Our target is a DUF3846 domain-containing protein from Streptomyces, possibly just one domain of it. Its site combines an exposed strand, a helix with a largely hydrophobic face, and neighboring loops.

Target sequence: MSIAMLRAVRVTPDGACRTLMVPQQEGPQRAALRDAVGGEPEHAHYGRIGGDAVCAVVHETGRLDGLPPNWLATAFIAQVRGGPLRYCLYGPVVLFGYDARPGRLTDLGDEDDAVLKTSPSDGAPTALHTRQRTTRFPPPGAPHARPEPHPRKT

Starting design, a 64-residue minibinder: EEKTLNLGGKILTPEELKKANKEANKELEKIAKKALKEGKFKSEEDYSIFMQEKAIETFRRILQ

In silico complex, binder last:
């Protein structure tokens, strides 16, 4: 048993979705994630209705570096959790499952790949939100007049 | 291996997903420009929530 691997999906802003096998070991994992997102990775964890959870890994400063918004990945996560994200996602996104107990990345399930039935019908959003531990996404891509951003502190 | 992300319960080929994504992003860029020009958001969070709602609506319409 050499290196345990996690099965993730990498979503790019142009809509490509590909399986990405990521080492579970911390050092190799960070290196693989850095390569996949094109910079220092930042993790965001999202709970969803029914208790399953998803983690999105993004470029920590991707928006500031001019990476485009990833509306597909953002919409996917919003549907999985049954409510909007605090901030949209920018650049390539790597999606994992997440087990809040014990606080660990897991494979992205096949149902998550083919998800999301919570969308237009009656999948009511619940108060089941995980507290997001990081919201370091770049500010909005408004090159002209912008409102003063005051994101909520976590 | 190429995958498809399921939005709204529909399974797409990778090619169909990329086409839908291109169409959706084109519309969302227009929506974003209009929303930011009007300057109606008090925070980045409000803007993000608005755009996510538009993204979900747009993808659902395109994928119907």
């Amino acid at each position: 048993m050499s290196i345990a691997m996690l099965r993730a999906v990498r979503v790019t802003p142009d809509g490509a979705c590909r399986t990405l096998m990521v080492p579970q070991q911390e050092g190799p994992q960070r290196a693989a994630l850095r390569d996949a997102v094109g910079g220092e990775p930042e993790h965001a964890h999202y709970g969803r209705i029914g208790g399953d959870a998803v983690c999105a890994v993004v470029h920590e400063t991707g928006r500031l570096d001019g990476l485009p918004p990833n509306w597909l990945a953002t919409a996917f996560i919003a549907q999985v959790r049954g409510g909007p994200l605090r901030y949209c996602l920018y650049g390539p996104v790597v999606l994992f499952g997440y087990d809040a107990r014990p606080g660990r990345l897991t494979d992205l399930g096949d149902e998550d790949d083919a998800v999301l039935k919570t969308s237009p019908s009656d999948g009511a959003p619940t108060a089941l939100h995980t507290r997001q531990r990081t919201t370091r996404f770049p500010p909005p891509g408004a090159p002209h007049a912008r409102p003063e951003p005051h994101p909520r502190k976590t | 291996e190429e995958k498809t992300l399921n939005l709204g319960g529909k399974i797409l080929t990778p090619e169909e997903l990329k086409k839908a994504n291109k169409e959706a992003n084109k519309e969302l860029e227009k929506i974003a420009k209009k929303a930011l020009k009007e300057g109606k958001f008090k925070s980045e969070e409000d803007y993000s929530i608005f755009m996510q709602e538009k993204a979900i609506e747009t993808f659902r319409r395109i994928l119907q």

The binder's N-terminus lies along the target's strand at Cys17 and Thr19. Its two helices cover the target's Trp71 and Leu72, and the second reaches the loop from Pro84 to Cys88. Every structure and outcome here comes from computational prediction, with nothing measured in an assay. Each step changes the incumbent, the best design so far, and is compared with it.

## Step 1: L7M + N21Q

L7M + N21Q scores far below the incumbent. The binder's Leu7 rests against the target's Leu72, and its Asn21 hydrogen-bonds to the target backbone at Pro13 and Asp14. Both replacements reach farther and may disturb those fits, but the variant cannot be placed reliably, so the cause stays open.

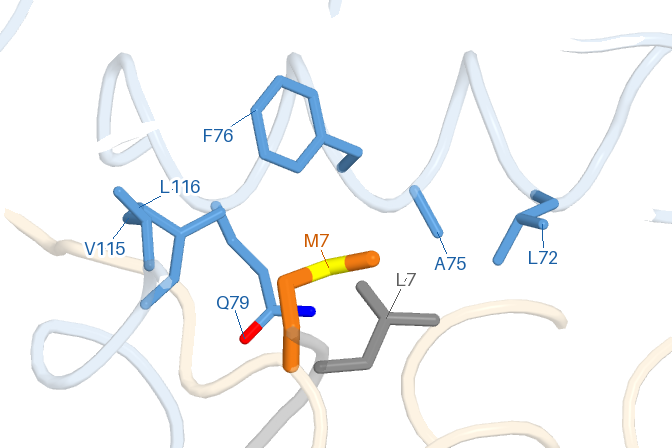
L7M overlaid on the earlier pose near the target's Leu72 and Phe76, with the old side chain gray, the new one orange and target residues blue. Here and below, any dashes link polar atoms that lie close in one sampled model; a bond that most other predictions lack is treated as absent in the text.

## Step 2: E44Q + Q52R

E44Q + Q52R brings a large predicted loss. The binder's Glu44 forms a salt bridge with the target's Arg63, which neutral glutamine cannot keep. Its Gln52 fits against the target's Thr74, Pro84 and Leu85, where arginine may be too long. With no dependable pose, we cannot separate these possibilities.

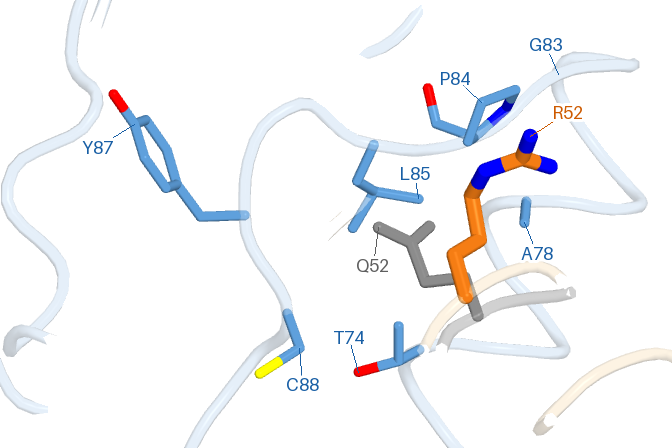
Q52R overlaid on the earlier pose near the target's Thr74, Pro84 and Leu85.

## Step 3: G9E + Q52Y

With G9E + Q52Y, computed binding goes down sharply, and again the placement is uncertain. The binder's Gly9 only grazes the target, though glutamate could restrict its loop. Tyrosine may crowd the space where Gln52 hydrogen-bonds to the backbone of the target's Leu85.

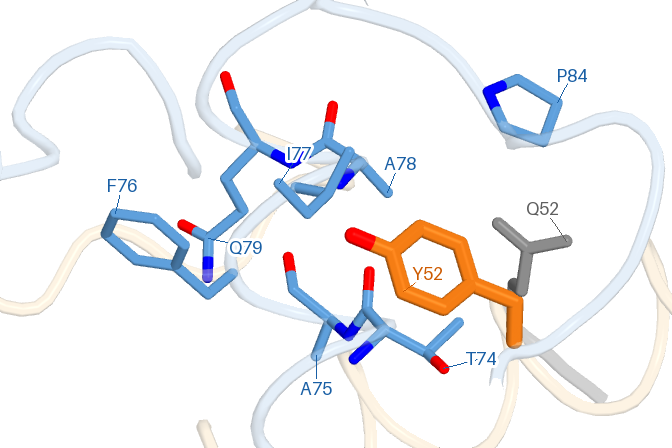
Q52Y overlaid on the earlier pose near the target's Thr74, Ala78 and Pro84.

## Step 4: K3A + Q52A

Predicted affinity rises with K3A + Q52A, which becomes the incumbent. The binder's Lys3 had a salt bridge with the target's Asp113 but sat near the like-charged Arg7. Alanine gives up both, keeps the backbone hydrogen bond to the target's Cys17 and adds packing on Val9. The binder's Ala52 retains only its packing against the target's Leu85.

The pose shifts: the binder's Asn6 and Gly8 backbones now hydrogen-bond to the target's Gln79, while its Ser48 loses a bond to the target's Cys88. Smaller side chains may let the binder settle better, but neither change can claim the credit alone.

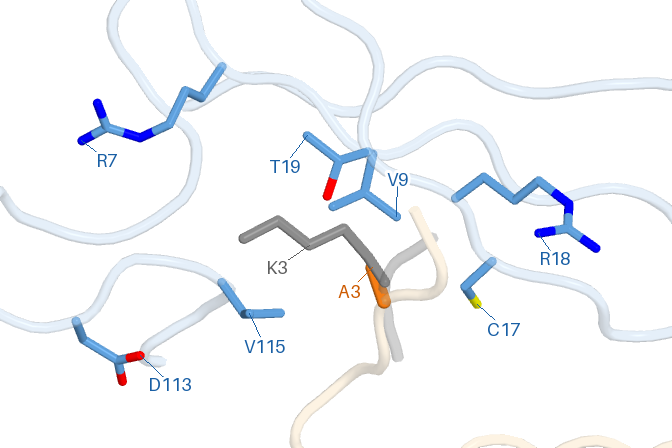
K3A beside the target's Arg7, Val9, Cys17 and Asp113.

## Step 5: F59A

F59A is computed to be strongly unfavorable. The binder's Phe59 covers Trp71, Leu72 and Ala75 on the target's helix, and without the ring no convincing pose emerges. This single change suggests that the patch needs a large hydrophobic partner, though the ring may also support the binder's fold.

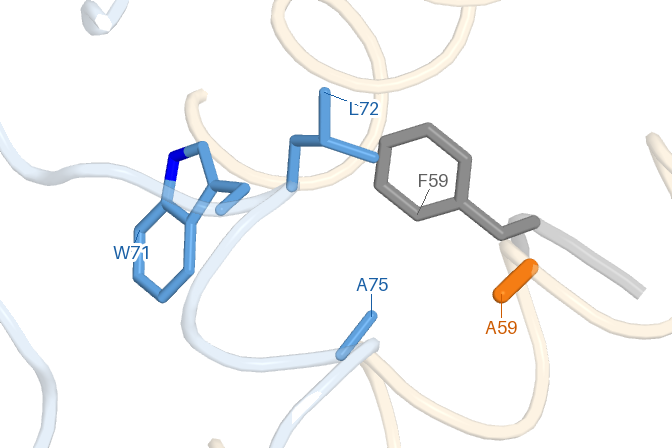
F59A overlaid on the earlier pose against the target's Trp71, Leu72 and Ala75.

## Step 6: E2F + A3L

For E2F + A3L, predicted affinity falls steeply. The binder's Ala3 had been paired with the target's Cys17, with Glu2 lying loosely alongside. In the shifted pose, Phe2 and Leu3 merely brush the target's Val115 to Lys117, and the binder's Glu1 loses its backbone bond to the target's Thr19. The added hydrophobic bulk apparently dislodges the strand pairing.

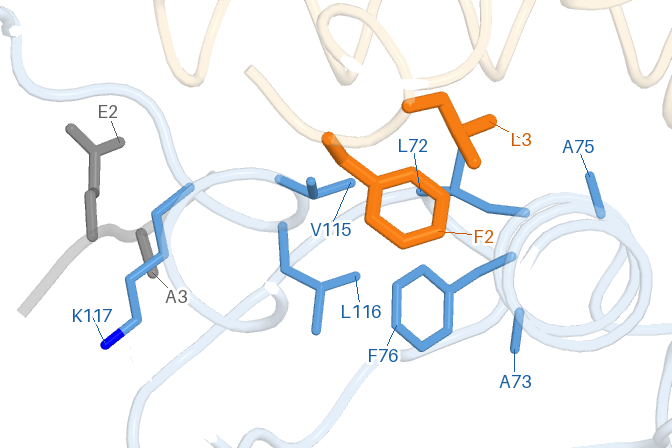
E2F + A3L near the target's Val115, Leu116 and Lys117, with the old binder overlaid on the new pose.

## Step 7: E2R + A55L

E2R + A55L lands far below the incumbent in score, with no trustworthy pose. Arginine at binder position 2 could repel the target's Arg18. The binder's Ala55 lightly touches the target's Trp71 and Ala75, a gap that may be too narrow for leucine.

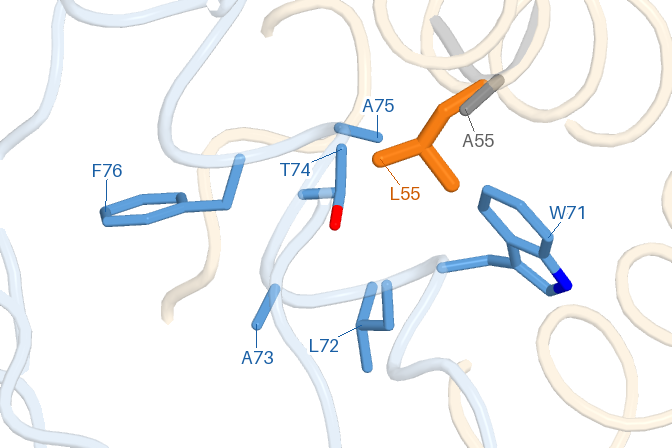
A55L overlaid on the earlier pose near the target's Trp71 and Ala75.

## Step 8: N21H

Computed binding goes down with N21H. The binder's histidine packs against the target's Gly15 and Leu72, but the hydrogen bonds from Asn21 to the backbone of the target's Pro13 and Asp14 disappear. A short amide seems to suit this turn better than extra packing does.

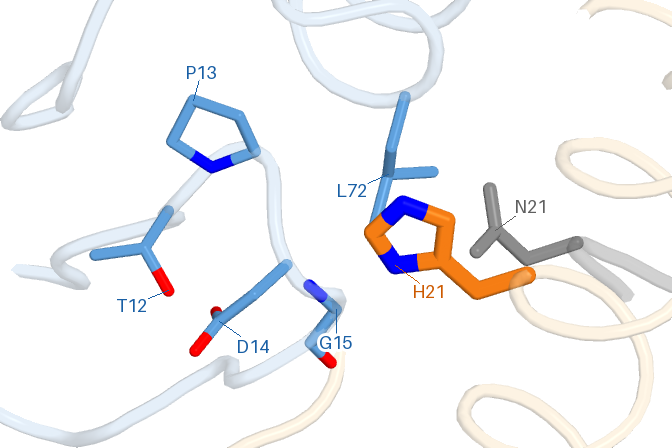
N21H beside the target's Pro13, Asp14, Gly15 and Leu72.

## Step 9: T4P

T4P yields a predicted gain and is carried forward. The contacts do not explain it: the binder's Thr4 hardly meets the target, Pro4 makes no lasting contact, and its neighbors lose some packing on the target's Cys17 and Leu72. Perhaps proline stiffens the N-terminal segment in a useful shape.

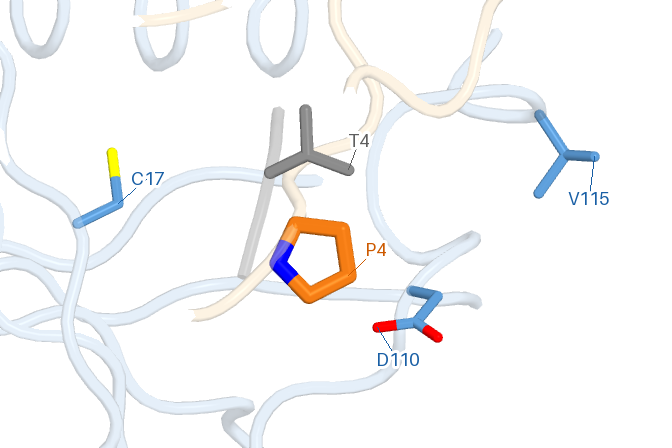
T4P near the target's Cys17, Asp110 and Val115.

## Step 10: Y47F

Y47F scores below the incumbent. The binder's Tyr47 only skims the target's Tyr90, and phenylalanine, lacking the hydroxyl, has no persistent contact. So small a difference at the interface leaves the result largely unexplained.

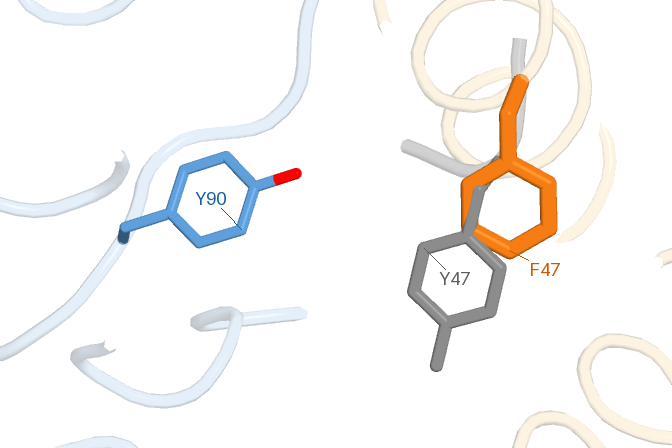
Y47F near the target's Tyr90.

## Step 11: L5V + G9L

Predicted affinity falls with L5V + G9L. The binder's Leu5 spans the target's Val9, Cys17 and Phe76, whereas the shorter valine reaches only Cys17. Leucine at binder position 9 finds no steady partner, and as the pose shifts, the binder's Asn6 loses its backbone bond to the target's Gln79. An underfilled pocket or a constrained loop could each contribute.

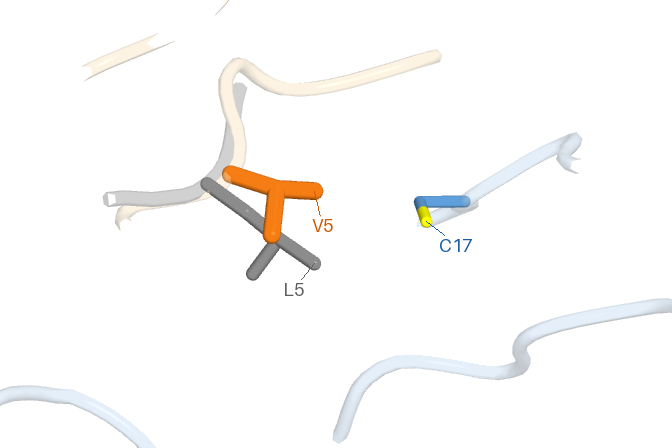
L5V beside the target's Cys17, with the old binder overlaid on the new pose.

## Step 12: E45N + A52L

E45N + A52L is a large predicted loss, although the contacts change little. The binder's Leu52 touches the target's Leu85 just as alanine did, and position 45 stays loosely near the target's Arg86. Crowding at 52 would fit the arginine and tyrosine results, but removing a negative charge near target arginines could also matter.

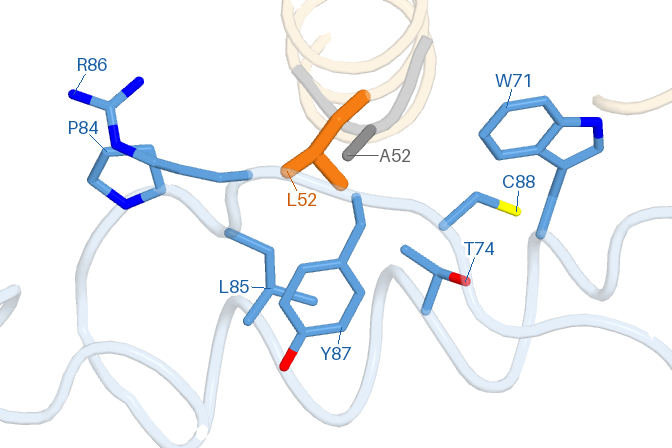
A52L among the target's Thr74, Pro84 and Leu85.

## Step 13: E2N + L28K

Computed binding drops a long way with E2N + L28K, and the pose becomes unreliable. In this incumbent, the binder's Glu2 forms a salt bridge with the target's Arg18, and its Leu28 lies against the target's Trp71. Asparagine cannot keep the bridge, while lysine brings a charge into a hydrophobic contact. Either could be costly.

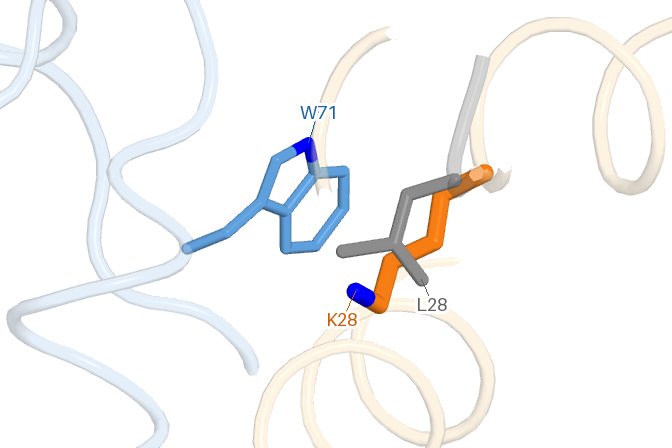
L28K overlaid on the earlier pose beside the target's Trp71.

## Step 14: E44A + S48D

E44A + S48D is computed to be favorable and becomes the incumbent. The salt bridge to the target's Arg63 passes from the binder's Glu44 to its new Asp48, leaving Ala44 with only glancing contacts. Like serine before it, Asp48 packs on the target's Tyr87 and hydrogen-bonds to Tyr90, and it also restores the bond to the Cys88 backbone.

Nearby, the binder's Glu45 gains a salt bridge with the target's Arg133. The acid appears better placed at 48, where it serves several partners, though the two changes are only tested together.

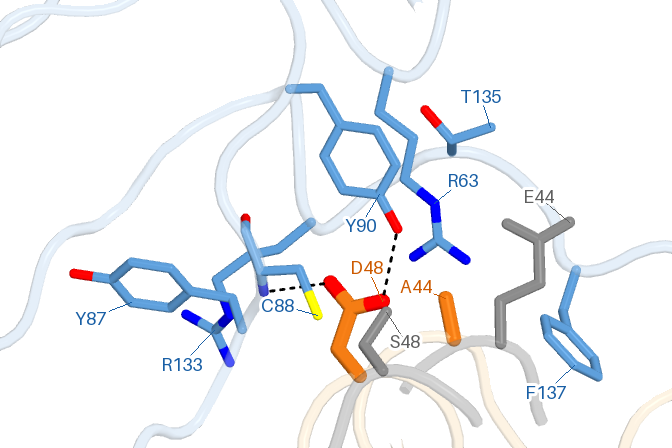
E44A + S48D among the target's Arg63, Tyr87, Cys88 and Tyr90.

## Step 15: Y47F + E53K

Y47F + E53K scores about level with the incumbent, which stays. Either ring at binder position 47 packs against the target's Phe137, and position 53 has no regular partner with either charge. The earlier cost of Y47F does not show here, perhaps because the ring now has Phe137 to rest on, or because E53K offsets it.

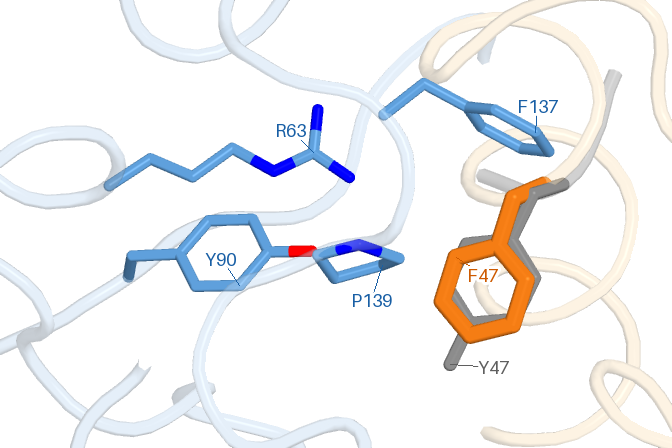
Y47F near the target's Tyr90 and Phe137.

## Step 16: E2D

E2D leaves predicted affinity essentially unchanged and is not kept. The binder's Asp2 forms a salt bridge with the target's Arg18, which Glu2 only brushes in this incumbent. Meanwhile, the bridge from the binder's Glu45 to the target's Arg133 disappears. Either acid seems acceptable at position 2.

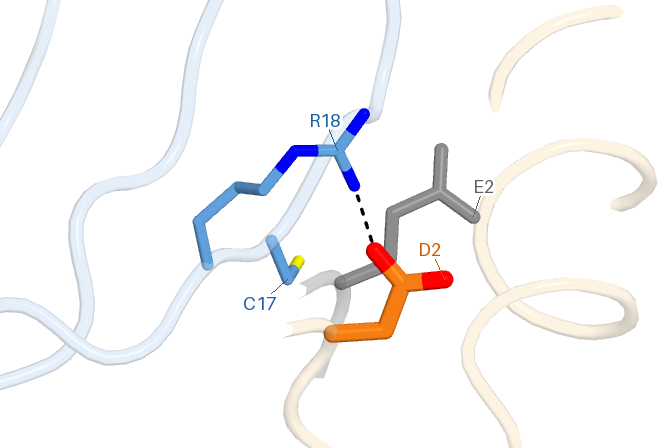
E2D beside the target's Cys17 and Arg18.

## Step 17: N6I + T13S

N6I + T13S is computed to be roughly neutral, so the incumbent stands. At binder position 6, isoleucine trades a hydrogen bond with the target's Asp113 for packing on Leu116. The backbone bond to the target's Gln79 survives and may matter more than the side chain. Binder position 13 stays clear of the target with either residue.

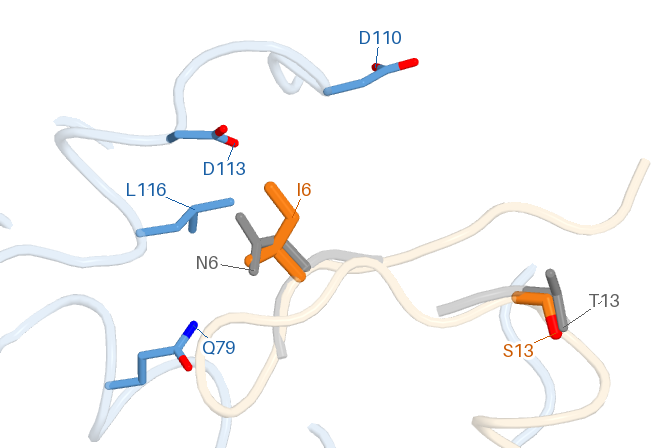
N6I + T13S, with the target's Gln79, Asp113 and Leu116.

## What this target wants

The best design is the one from step 14, carrying K3A + T4P + E44A + S48D + Q52A. It scores far above the start, and its interface is predicted with confidence.

Final design: EEAPLNLGGKILTPEELKKANKEANKELEKIAKKALKEGKFKSAEDYDIFMAEKAIETFRRILQ

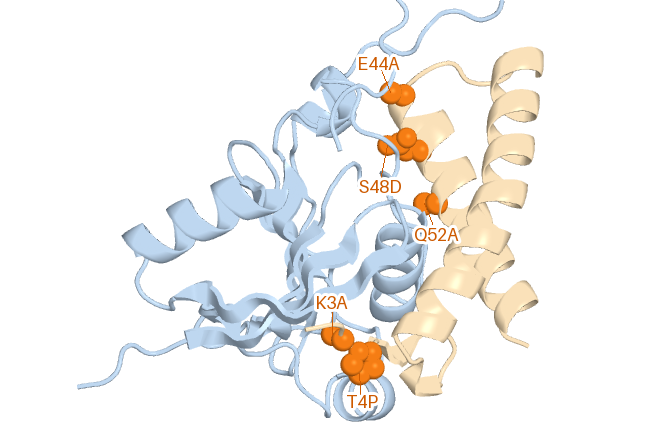
The final complex, with the target pale blue, the binder pale orange and side chains that differ from the start as orange spheres.

Along the target's strand, the predictions favor backbone pairing with Cys17 and Thr19, with an acid, alanine, proline and leucine at binder positions 2 through 5. At the adjoining turn, they favor the binder's Asn21 bonding to the target's Pro13 and Asp14.

Over the target's Trp71 and Leu72, they favor a hydrophobic cover built from the binder's Phe59, Leu28 and Met51, with small alanines at 52 and 55. At the polar end, they favor the binder's Asp48 joining the target's Arg63, Cys88 and Tyr90, with its Glu45 facing the target's Arg86 and Arg133.

The clearest predicted costs come from stripping the ring at binder position 59 or putting histidine at 21. Paired changes also argue, less directly, against bulky residues at 52 and 55, large hydrophobic ones at 2 and 3, a shorter side chain at 5, and a charge at 28.